Side-chain swaps in a helical minibinder against a LytTR family domain

A site built largely from β-strands and lined with polar side chains poses an awkward chemical problem. Its arginines, glutamines and acidic residues are already well served by water, so a binder has to replace the water it displaces with suitable partners while covering what nonpolar surface it can reach. The site considered here belongs to a LytTR family DNA-binding domain-containing protein from Cellulosimicrobium, and the binder was a helical miniprotein of 64 residues. All structures and effects on binding described here were predicted by computer, and none was measured in a laboratory.

Target sequence: PATDAAAPSASAAAPPPVAGDPAGGAAPADETLVVTVGTTTRLVRRSAVRWVQAQGDYSRLVTDTEQFLVREPLSDLEERWAPAGFLRVHRSYLVDRAAVTAARFGGAQPALVVAGHEVPVSRRMVPGVREALLGPHRGAP

Starting binder sequence: SSEFARKLRDLIEDIIFYLLVIIEVIRRARRSGDYEAARRDVRSNLERIIELLKQLRELLERAQ

Folding the sequences together gives this model.
Amino acid sequence: PATDAAAPSASAAAPPPVAGDPAGGAAPADETLVVTVGTTTRLVRRSAVRWVQAQGDYSRLVTDTEQFLVREPLSDLEERWAPAGFLRVHRSYLVDRAAVTAARFGGAQPALVVAGHEVPVSRRMVPGVREALLGPHRGAP
Amino acid sequence: SSEFARKLRDLIEDIIFYLLVIIEVIRRARRSGDYEAARRDVRSNLERIIELLKQLRELLERAQ
């Protein structure tokens, strides 16, 4: 019942004919971004991305092993990836909540540790980020 | 040390990121003809790279 025909990246080709969609809660469908570097085309799954850093009109997608540059605003990624657990923690940073292993909310420079990397948290966002990471997280029963 | 290797890799990857942004800014400027905005963007990214190069030099000096 994890199939979801409404996912925007479910198929670039004609989808297979599937009778009726099951009702009920399902995890958001994974998304694949197409990234072209020179003459090489790479496919990057959202589920592999641990954190994102924006610079101007470009976003750096960081996985456990690689990084990729895409021309997508951070706000668009934030909106599309929020159901998958991505959290905006800084004007320039978006993180996969599940990849956070430590948090420092006190002091002058609040930060998270995400996949071994220290990501800054904007001071104004600390209360919301703290609640999102440490508050109760309800999944559908 | 593995910590040194990780810090070195992270600095290099950050530098590469800003270089990739510069390349794409220049490519867009060639298509649009708007070189004034591109000059500002290149300068901003270059300043980030210069700072990262200073950090890289310091890291290598501590390793001696």
């Amino acid at each position: 019942p994890a199939t979801d025909a409404a996912a925007p990246s479910a198929s670039a080709a004609a989808p297979p004919p599937v009778a009726g969609d099951p009702a009920g809660g399902a995890a958001p469908a994974d998304e694949t971004l197409v990234v072209t570097v020179g003459t090489t085309t790479r496919l990057v799954r959202r589920s592999a991305v641990r954190w994102v850093q924006a610079q101007g009109d470009y976003s750096r997608l960081v996985t456990d092993t690689e990084q990729f540059l895409v021309r997508e605003p951070l706000s668009d990624l934030e909106e599309r990836w929020a159901p998958a657990g991505f959290l905006r923690v800084h004007r320039s940073y978006l993180v996969d909540r599940a990849a956070v292993t430590a948090a420092r909310f006190g002091g002058a420079q609040p930060a998270l540790v995400v996949a071994g990397h220290e990501v800054p948290v904007s001071r104004r966002m600390v209360p919301g980020v703290r609640e999102a990471l440490l508050g109760p997280h309800r999944g559908a029963p | 040390s593995s910590e040194f290797a990780r810090k070195l890799r992270d600095l290099i990857e950050d530098i590469i990121f800003y270089l990739l942004v510069i390349i794409e800014v220049i490519r867009r400027a060639r298509r649009s003809g708007d070189y004034e905005a591109a000059r500002r963007d290149v300068r901003s990214n270059l300043e980030r790279i210069i700072e990262l190069l200073k950090q890289l030099r310091e890291l290598l000096e501590r390793a001696q």

In the starting model, the binder's first helix lay across the target's strands. Binder F17 rested against target Q53, Q55, R60 and L69, while binder Y18 hydrogen-bonded to target Q53. Further along, binder V21 and E24 met target Y58 and L69. Salt bridges joined binder D14 to target R60 and binder R28 to target D57. A script chose the swaps, and each candidate was built from and compared with the current lead, meaning the best design up to that point.

The swap E13->K, in the binder's first helix, was predicted to destabilize the complex. The glutamate had only grazed target R60 and Q67, and with lysine the binder could not be placed reliably. Repulsion between the new positive charge and target R60 is a plausible cause. The starting design remained the current lead.

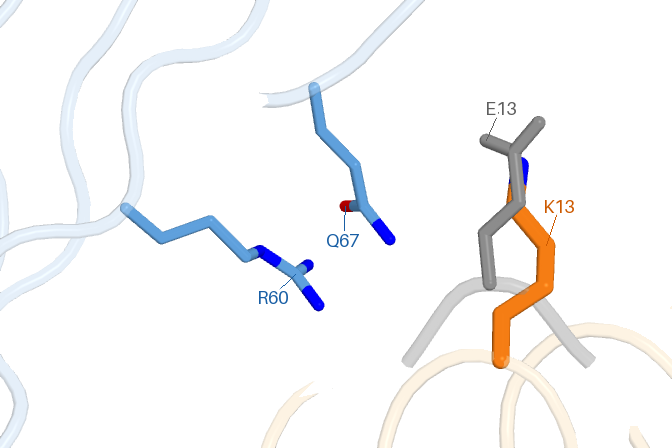
Binder swap E13->K, with the old side chain in gray, the new one in orange, and target R60 and Q67 in blue. The close-ups each come from a single predicted structure, whose polar contacts are dashed; the description keeps to bonds found in a majority of the models.

A candidate combining D10->Q in the first helix with A37->K in the second came out far ahead in the prediction. Binder D10 had scarcely reached target H117, whereas the glutamine lay against it. Binder A37 had lacked a lasting partner, whereas the lysine formed a salt bridge with D57 in a target loop. The binder also shifted on the target, and its D41 came close to the similarly charged target D57. Better packing and the new charge pair may both have helped, but this comparison could not separate them. Both swaps were carried forward.

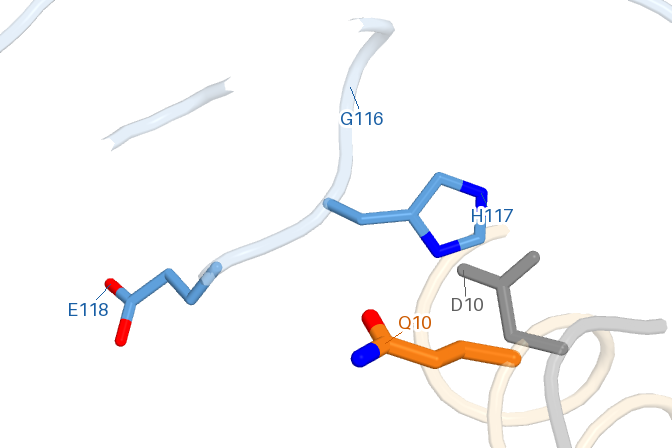
Binder swap D10->Q, shown with target G116, H117 and E118.

With D14->H, the complex was predicted to be strongly destabilized. The aspartate had formed a salt bridge with target R60, and the histidine variant yielded no trustworthy arrangement of the two proteins. A bulkier, mostly neutral ring probably suited this spot beside an arginine less well than a small acid did.

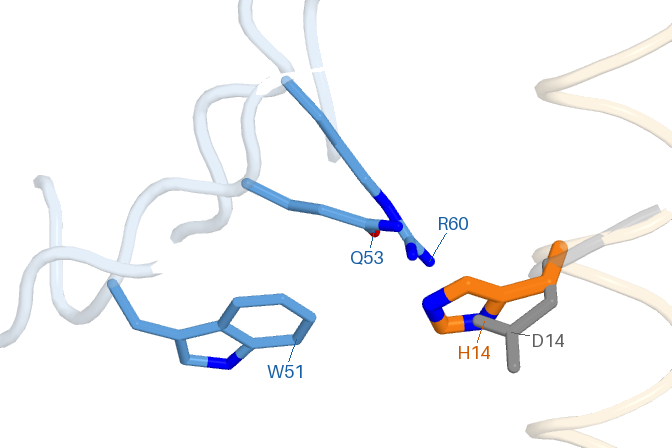
Binder swap D14->H near target W51, Q53 and R60, with the variant superimposed on the earlier design's pose.

Together, F17->W and Y18->L fell far behind the current lead in the prediction. The tryptophan retained the phenylalanine's contacts with target Q55, R60 and L69 and extended to Q67 and F68. The leucine gave up the tyrosine's hydrogen bond to target Q53 and most of its contact with Q55. A wider footprint at binder position 17 thus did not ensure a better result, although either swap could have caused the loss.

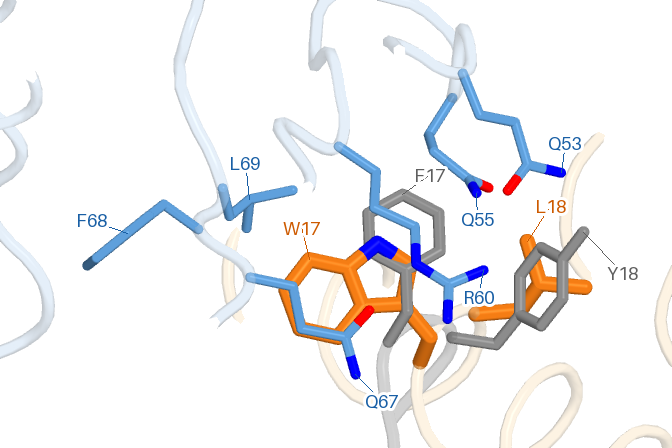
Binder swaps F17->W and Y18->L among target Q53, Q55, R60, Q67, F68 and L69.

The swap R6->N left the prediction essentially unchanged and was not kept. Near the start of the binder's first helix, the arginine had only brushed target G116, and the shorter asparagine made no persistent contact. There was apparently little to lose there in this design.

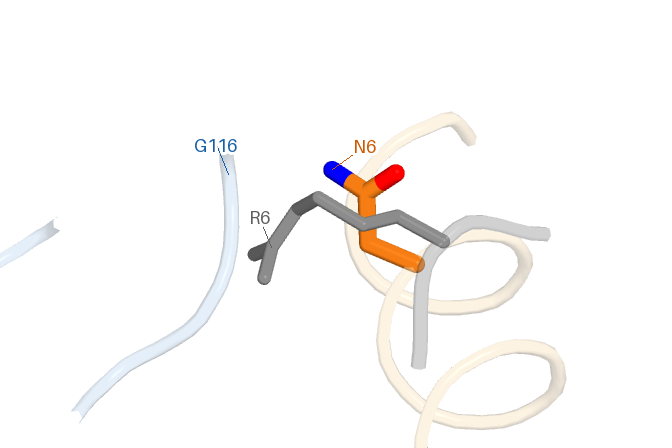
Binder swap R6->N beside target G116.

In the binder's second helix, N45->T was predicted to stabilize the complex, and it became part of the current lead. Both asparagine and threonine lay against target Q55 and hydrogen-bonded to it. The differences appeared elsewhere, as binder E13 gained a salt bridge with target R60 and binder F17 reached target A54. The compact, branched threonine may have let the helices settle more favorably while preserving the polar contact.

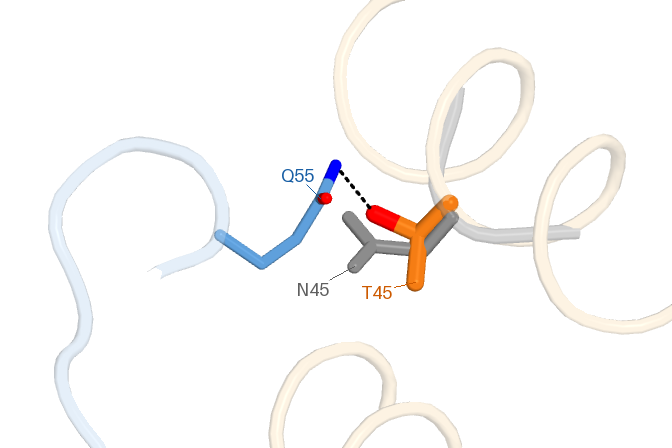
Binder swap N45->T at target Q55, with the earlier binder superimposed on the candidate's pose.

The candidate carrying Y18->F came out level in the prediction, so the tyrosine stayed. Removing the hydroxyl eliminated the hydrogen bond to target Q53, but the ring still rested on target Q55, and binder F17 picked up contact with target S59. That hydrogen bond therefore seemed dispensable in this setting.

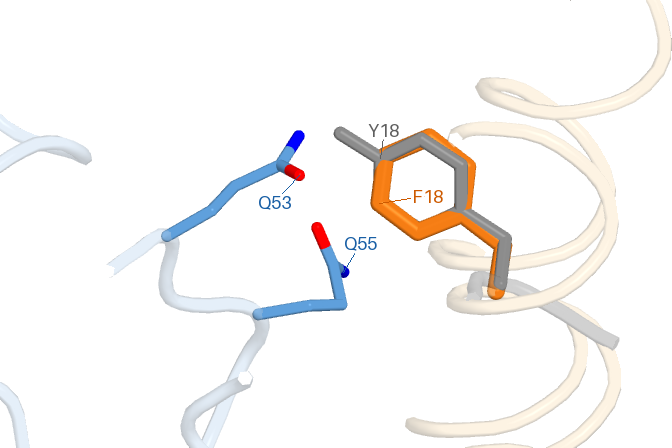
Binder swap Y18->F, shown with target Q53 and Q55.

Introducing E13->W made no appreciable difference to predicted stability, and the swap was not retained. The glutamate's salt bridge with target R60 gave way to packing of the indole against target Q67. Either the new contact offset the old one, or neither contributed much.

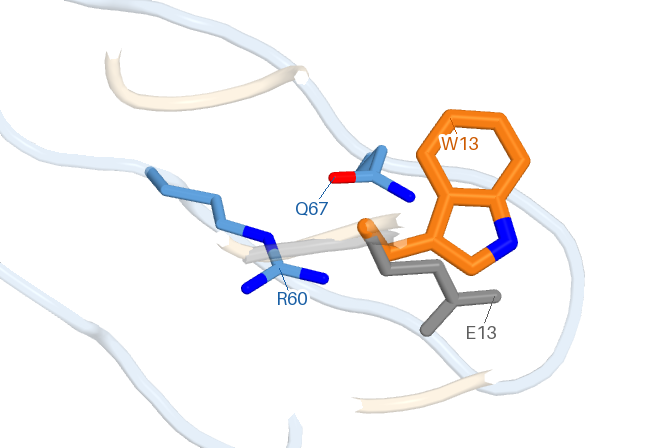
Binder swap E13->W next to target R60 and Q67.

Toward the far end of the first helix, R28->L neither stabilized nor destabilized the modelled complex. In the current lead, the arginine lay against R71 in a target loop, bringing two positive charges together. Leucine preserved the contact without the charge, which suggested that any repulsion had cost little. The arginine remained.

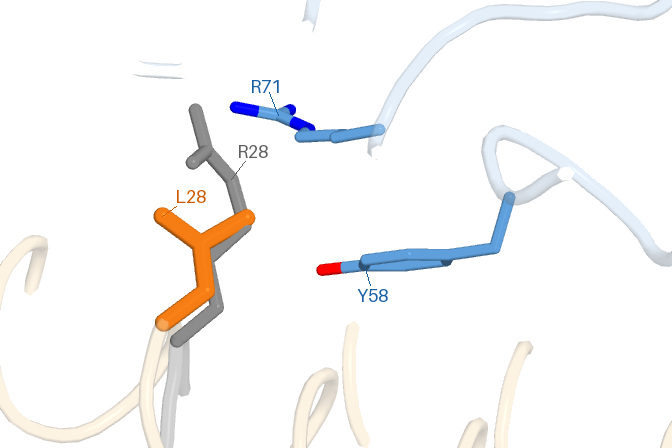
Binder swap R28->L, shown with target Y58 and R71.

The swap Y18->N roughly tied with the current lead in the prediction and was not adopted. Asparagine lost the hydrogen bond to target Q53 and only skimmed target Q55. Around it, binder D14 gained a hydrogen bond to target Q53 while losing its salt bridge with R60, binder F17 reached target S59, and binder T45 lost its hydrogen bond to target Q55. This rearrangement may have compensated for the missing ring. It also implied that the earlier result for D14->H reflected more than a broken salt bridge.

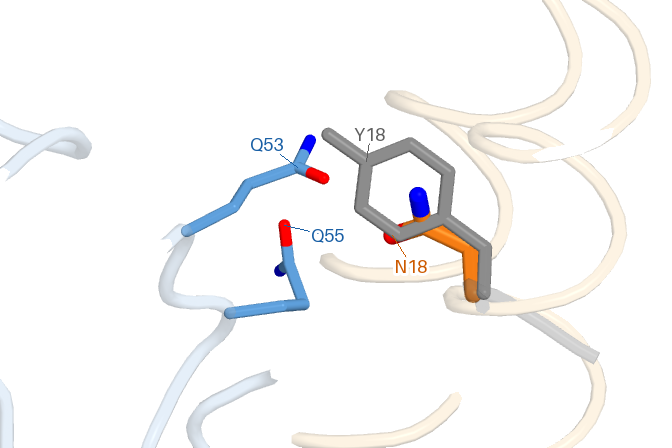
Binder swap Y18->N beside target Q53 and Q55.

The second-helix swap L52->N came out ahead in the prediction and was carried forward. Neither leucine nor asparagine made sustained contact with the target, and the only new contact was a distant one, between binder R6 and target E118. The effect was presumably indirect, and the contacts did not account for it.

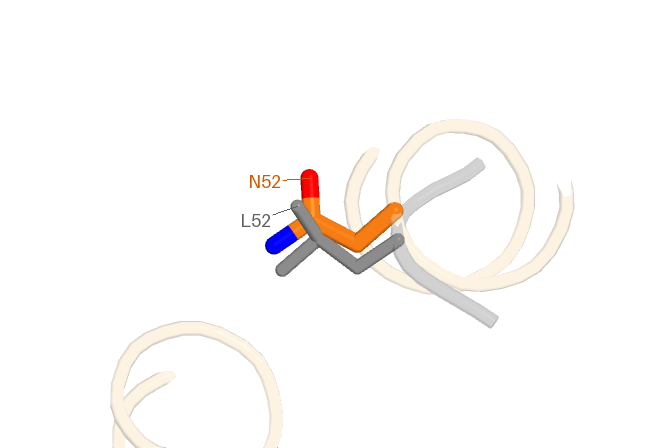
Binder swap L52->N, with no target residue near enough to be drawn.

Predicted stability held steady with E24->A, which was not kept. Like the glutamate, the alanine sat against target Y58, and it added a backbone hydrogen bond to that residue, while binder R6 ceased to lie against target E118. The long acidic side chain appeared unnecessary for meeting the tyrosine.

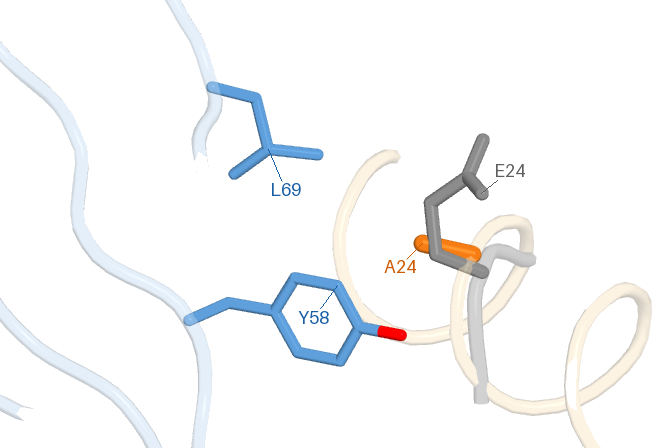
Binder swap E24->A near target Y58 and L69.

The swap F17->M was predicted to destabilize the complex severely. Methionine still reached target Q53, Q55, R60 and L69, but no longer A54. Binder V21 gained contact with target L69, while binder Y18 lost its hydrogen bond to target Q53 and binder R6 its packing against target E118. Since methionine touched much the same residues, shape was the likely issue: a flexible chain may cover this patch of strands less snugly than a flat, rigid phenyl ring.

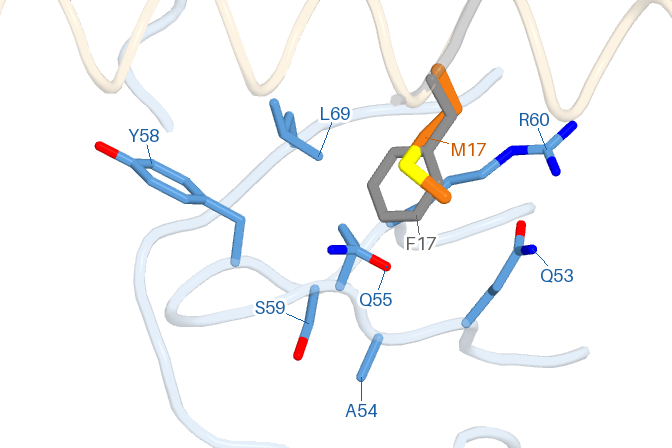
Binder swap F17->M among target Q53, A54, Q55, Y58, S59, R60 and L69.

Applied again, now to a lead containing N52, Y18->N came out behind in the prediction. As before, the hydrogen bond to target Q53 disappeared and contact with target Q55 became marginal. This time no new contacts arose elsewhere, and binder R6 lost both its packing and its salt bridge with target E118. The cost of removing the ring seemed to depend on whether the surrounding interface could adjust.

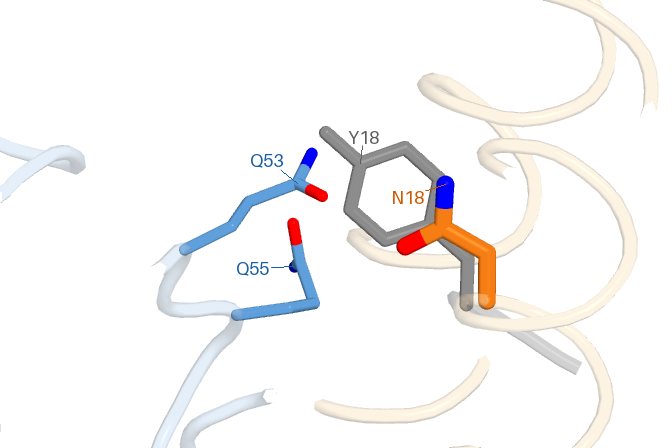
Binder swap Y18->N in the design containing N52, shown with target Q53 and Q55.

The charge reversal R48->E, in the second helix, had no clear predicted effect and was left out. It replaced an approach between positive charges at target R91 with a salt bridge, but binder R6 again lost its packing and charge pairing with target E118. These changes may have cancelled, or such charge pairs may simply have been worth little in competition with water.

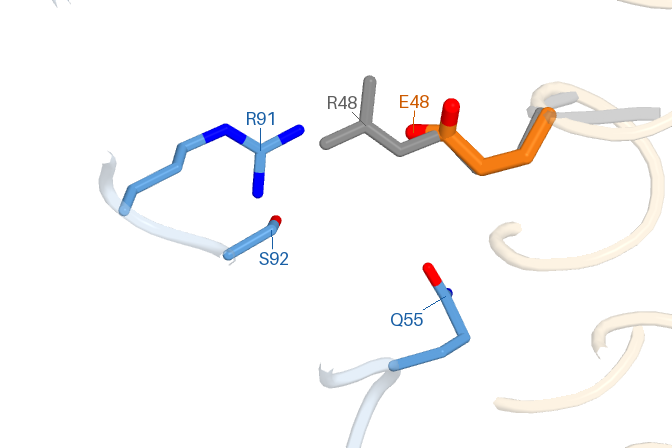
Binder swap R48->E near target Q55, R91 and S92.

With E13->Q, the candidate was on a par with the current lead in the prediction, and the glutamate stayed. The salt bridge with target R60 dwindled to a glancing contact, while binder E24 gained contact with target L69. Taken with the tryptophan and lysine variants, this suggested that binder position 13 tolerated losing its negative charge more readily than acquiring a positive one.

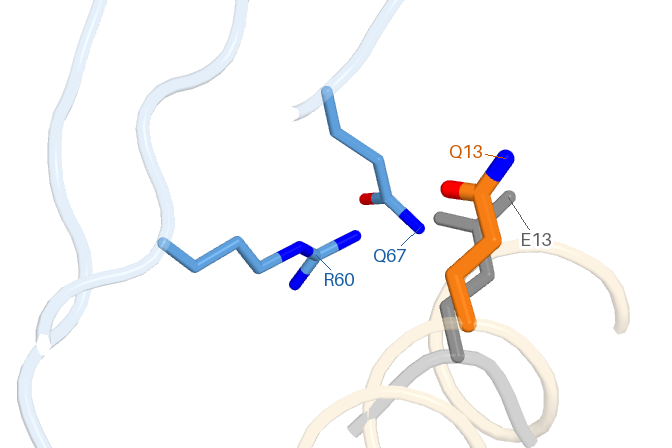
Binder swap E13->Q beside target R60 and Q67.

Pairing F17->Y with T45->Q was predicted to destabilize the complex greatly. Binder F17 had covered target Q53, A54, Q55, R60 and L69, and binder T45 had hydrogen-bonded to target Q55, but the candidate could not be positioned with any certainty. A hydroxyl forced into a close-fitting patch or a longer side chain crowding target Q55 could have been responsible, and the two were not tested apart.

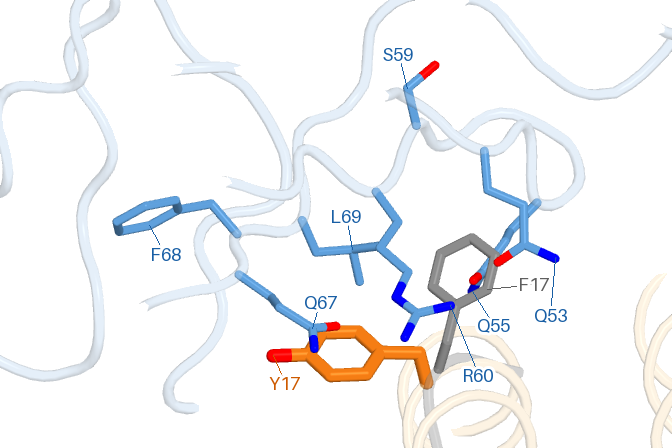
Binder swap F17->Y among target Q53, Q55, S59, R60, Q67, F68 and L69.

The candidate with K37->I trailed the current lead in the prediction. The salt bridge with target D57 vanished, and isoleucine found no stable partner. Binder D41 also moved away from target D57, and binder R6 no longer rested on target E118. That the result worsened even as the two acids separated supported a real contribution from the lysine.

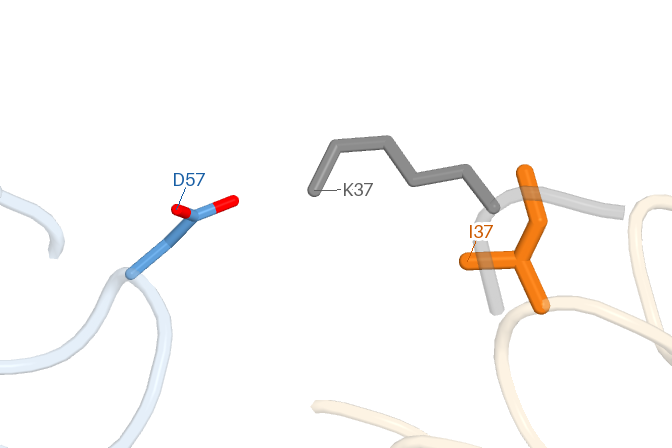
Binder swap K37->I, shown with target D57.

In the first helix, V25->S was predicted to destabilize the complex. Valine had lain against target Y58, which the smaller, polar serine hardly reached. Binder Q10 gained contact with target E118 and binder E24 with target L69, while binder R6 lost its packing against target E118. The loss of nonpolar cover for the tyrosine ring was the likeliest explanation.

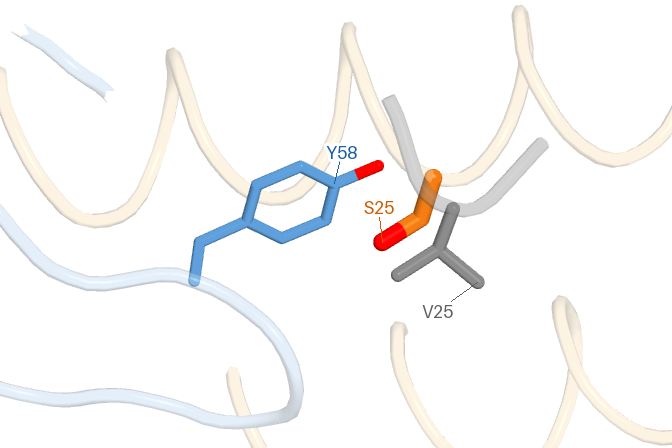
Binder swap V25->S next to target Y58.

The best design overall carried D10->Q, A37->K, N45->T and L52->N. It came out far ahead of the starting binder in the prediction, and its interface was modelled with confidence.

Final binder sequence: SSEFARKLRQLIEDIIFYLLVIIEVIRRARRSGDYEKARRDVRSTLERIIENLKQLRELLERAQ

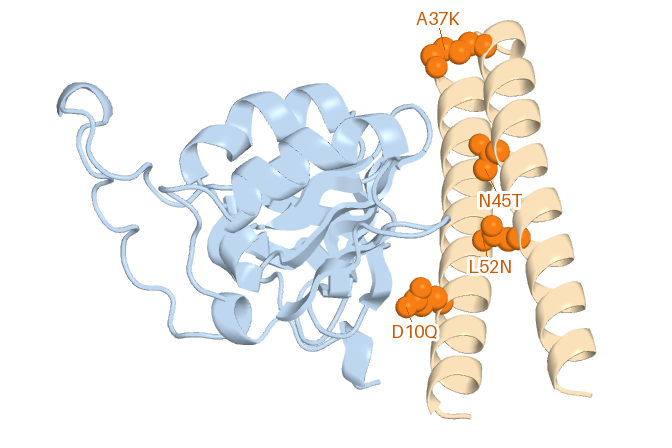
The whole final complex, with the target in pale blue, the binder in pale orange, and side chains that differ from the start as orange spheres.

Against this target, the predictions favored a helix presenting phenylalanine at binder position 17 to the patch formed by target Q53, A54, Q55, R60 and L69, with aspartate at binder position 14 beside target R60. They also favored a nonpolar side chain such as valine at binder position 25 against target Y58, and an aromatic ring was the most dependable choice at binder position 18. On the binder's second helix, they preferred lysine at 37 opposite target D57, threonine at 45 against target Q55, and, for unclear reasons, asparagine at 52. Binder Q10 lay against target H117 and hydrogen-bonded to the backbone of target E118 in the final model, although its own contribution was never isolated.

Binder positions 6, 13, 24, 28 and 48 each accepted a different side chain with little predicted effect, and relieving like-charge contacts at 28 or 48 brought no gain. The binder changes that the predictions argued against were lysine at 13, histidine at 14, serine at 25, isoleucine at 37 and, in the later lead, asparagine at 18. They also argued strongly against replacing binder F17, since every candidate that did so, with methionine alone or with tryptophan or tyrosine alongside a second swap, came out far behind.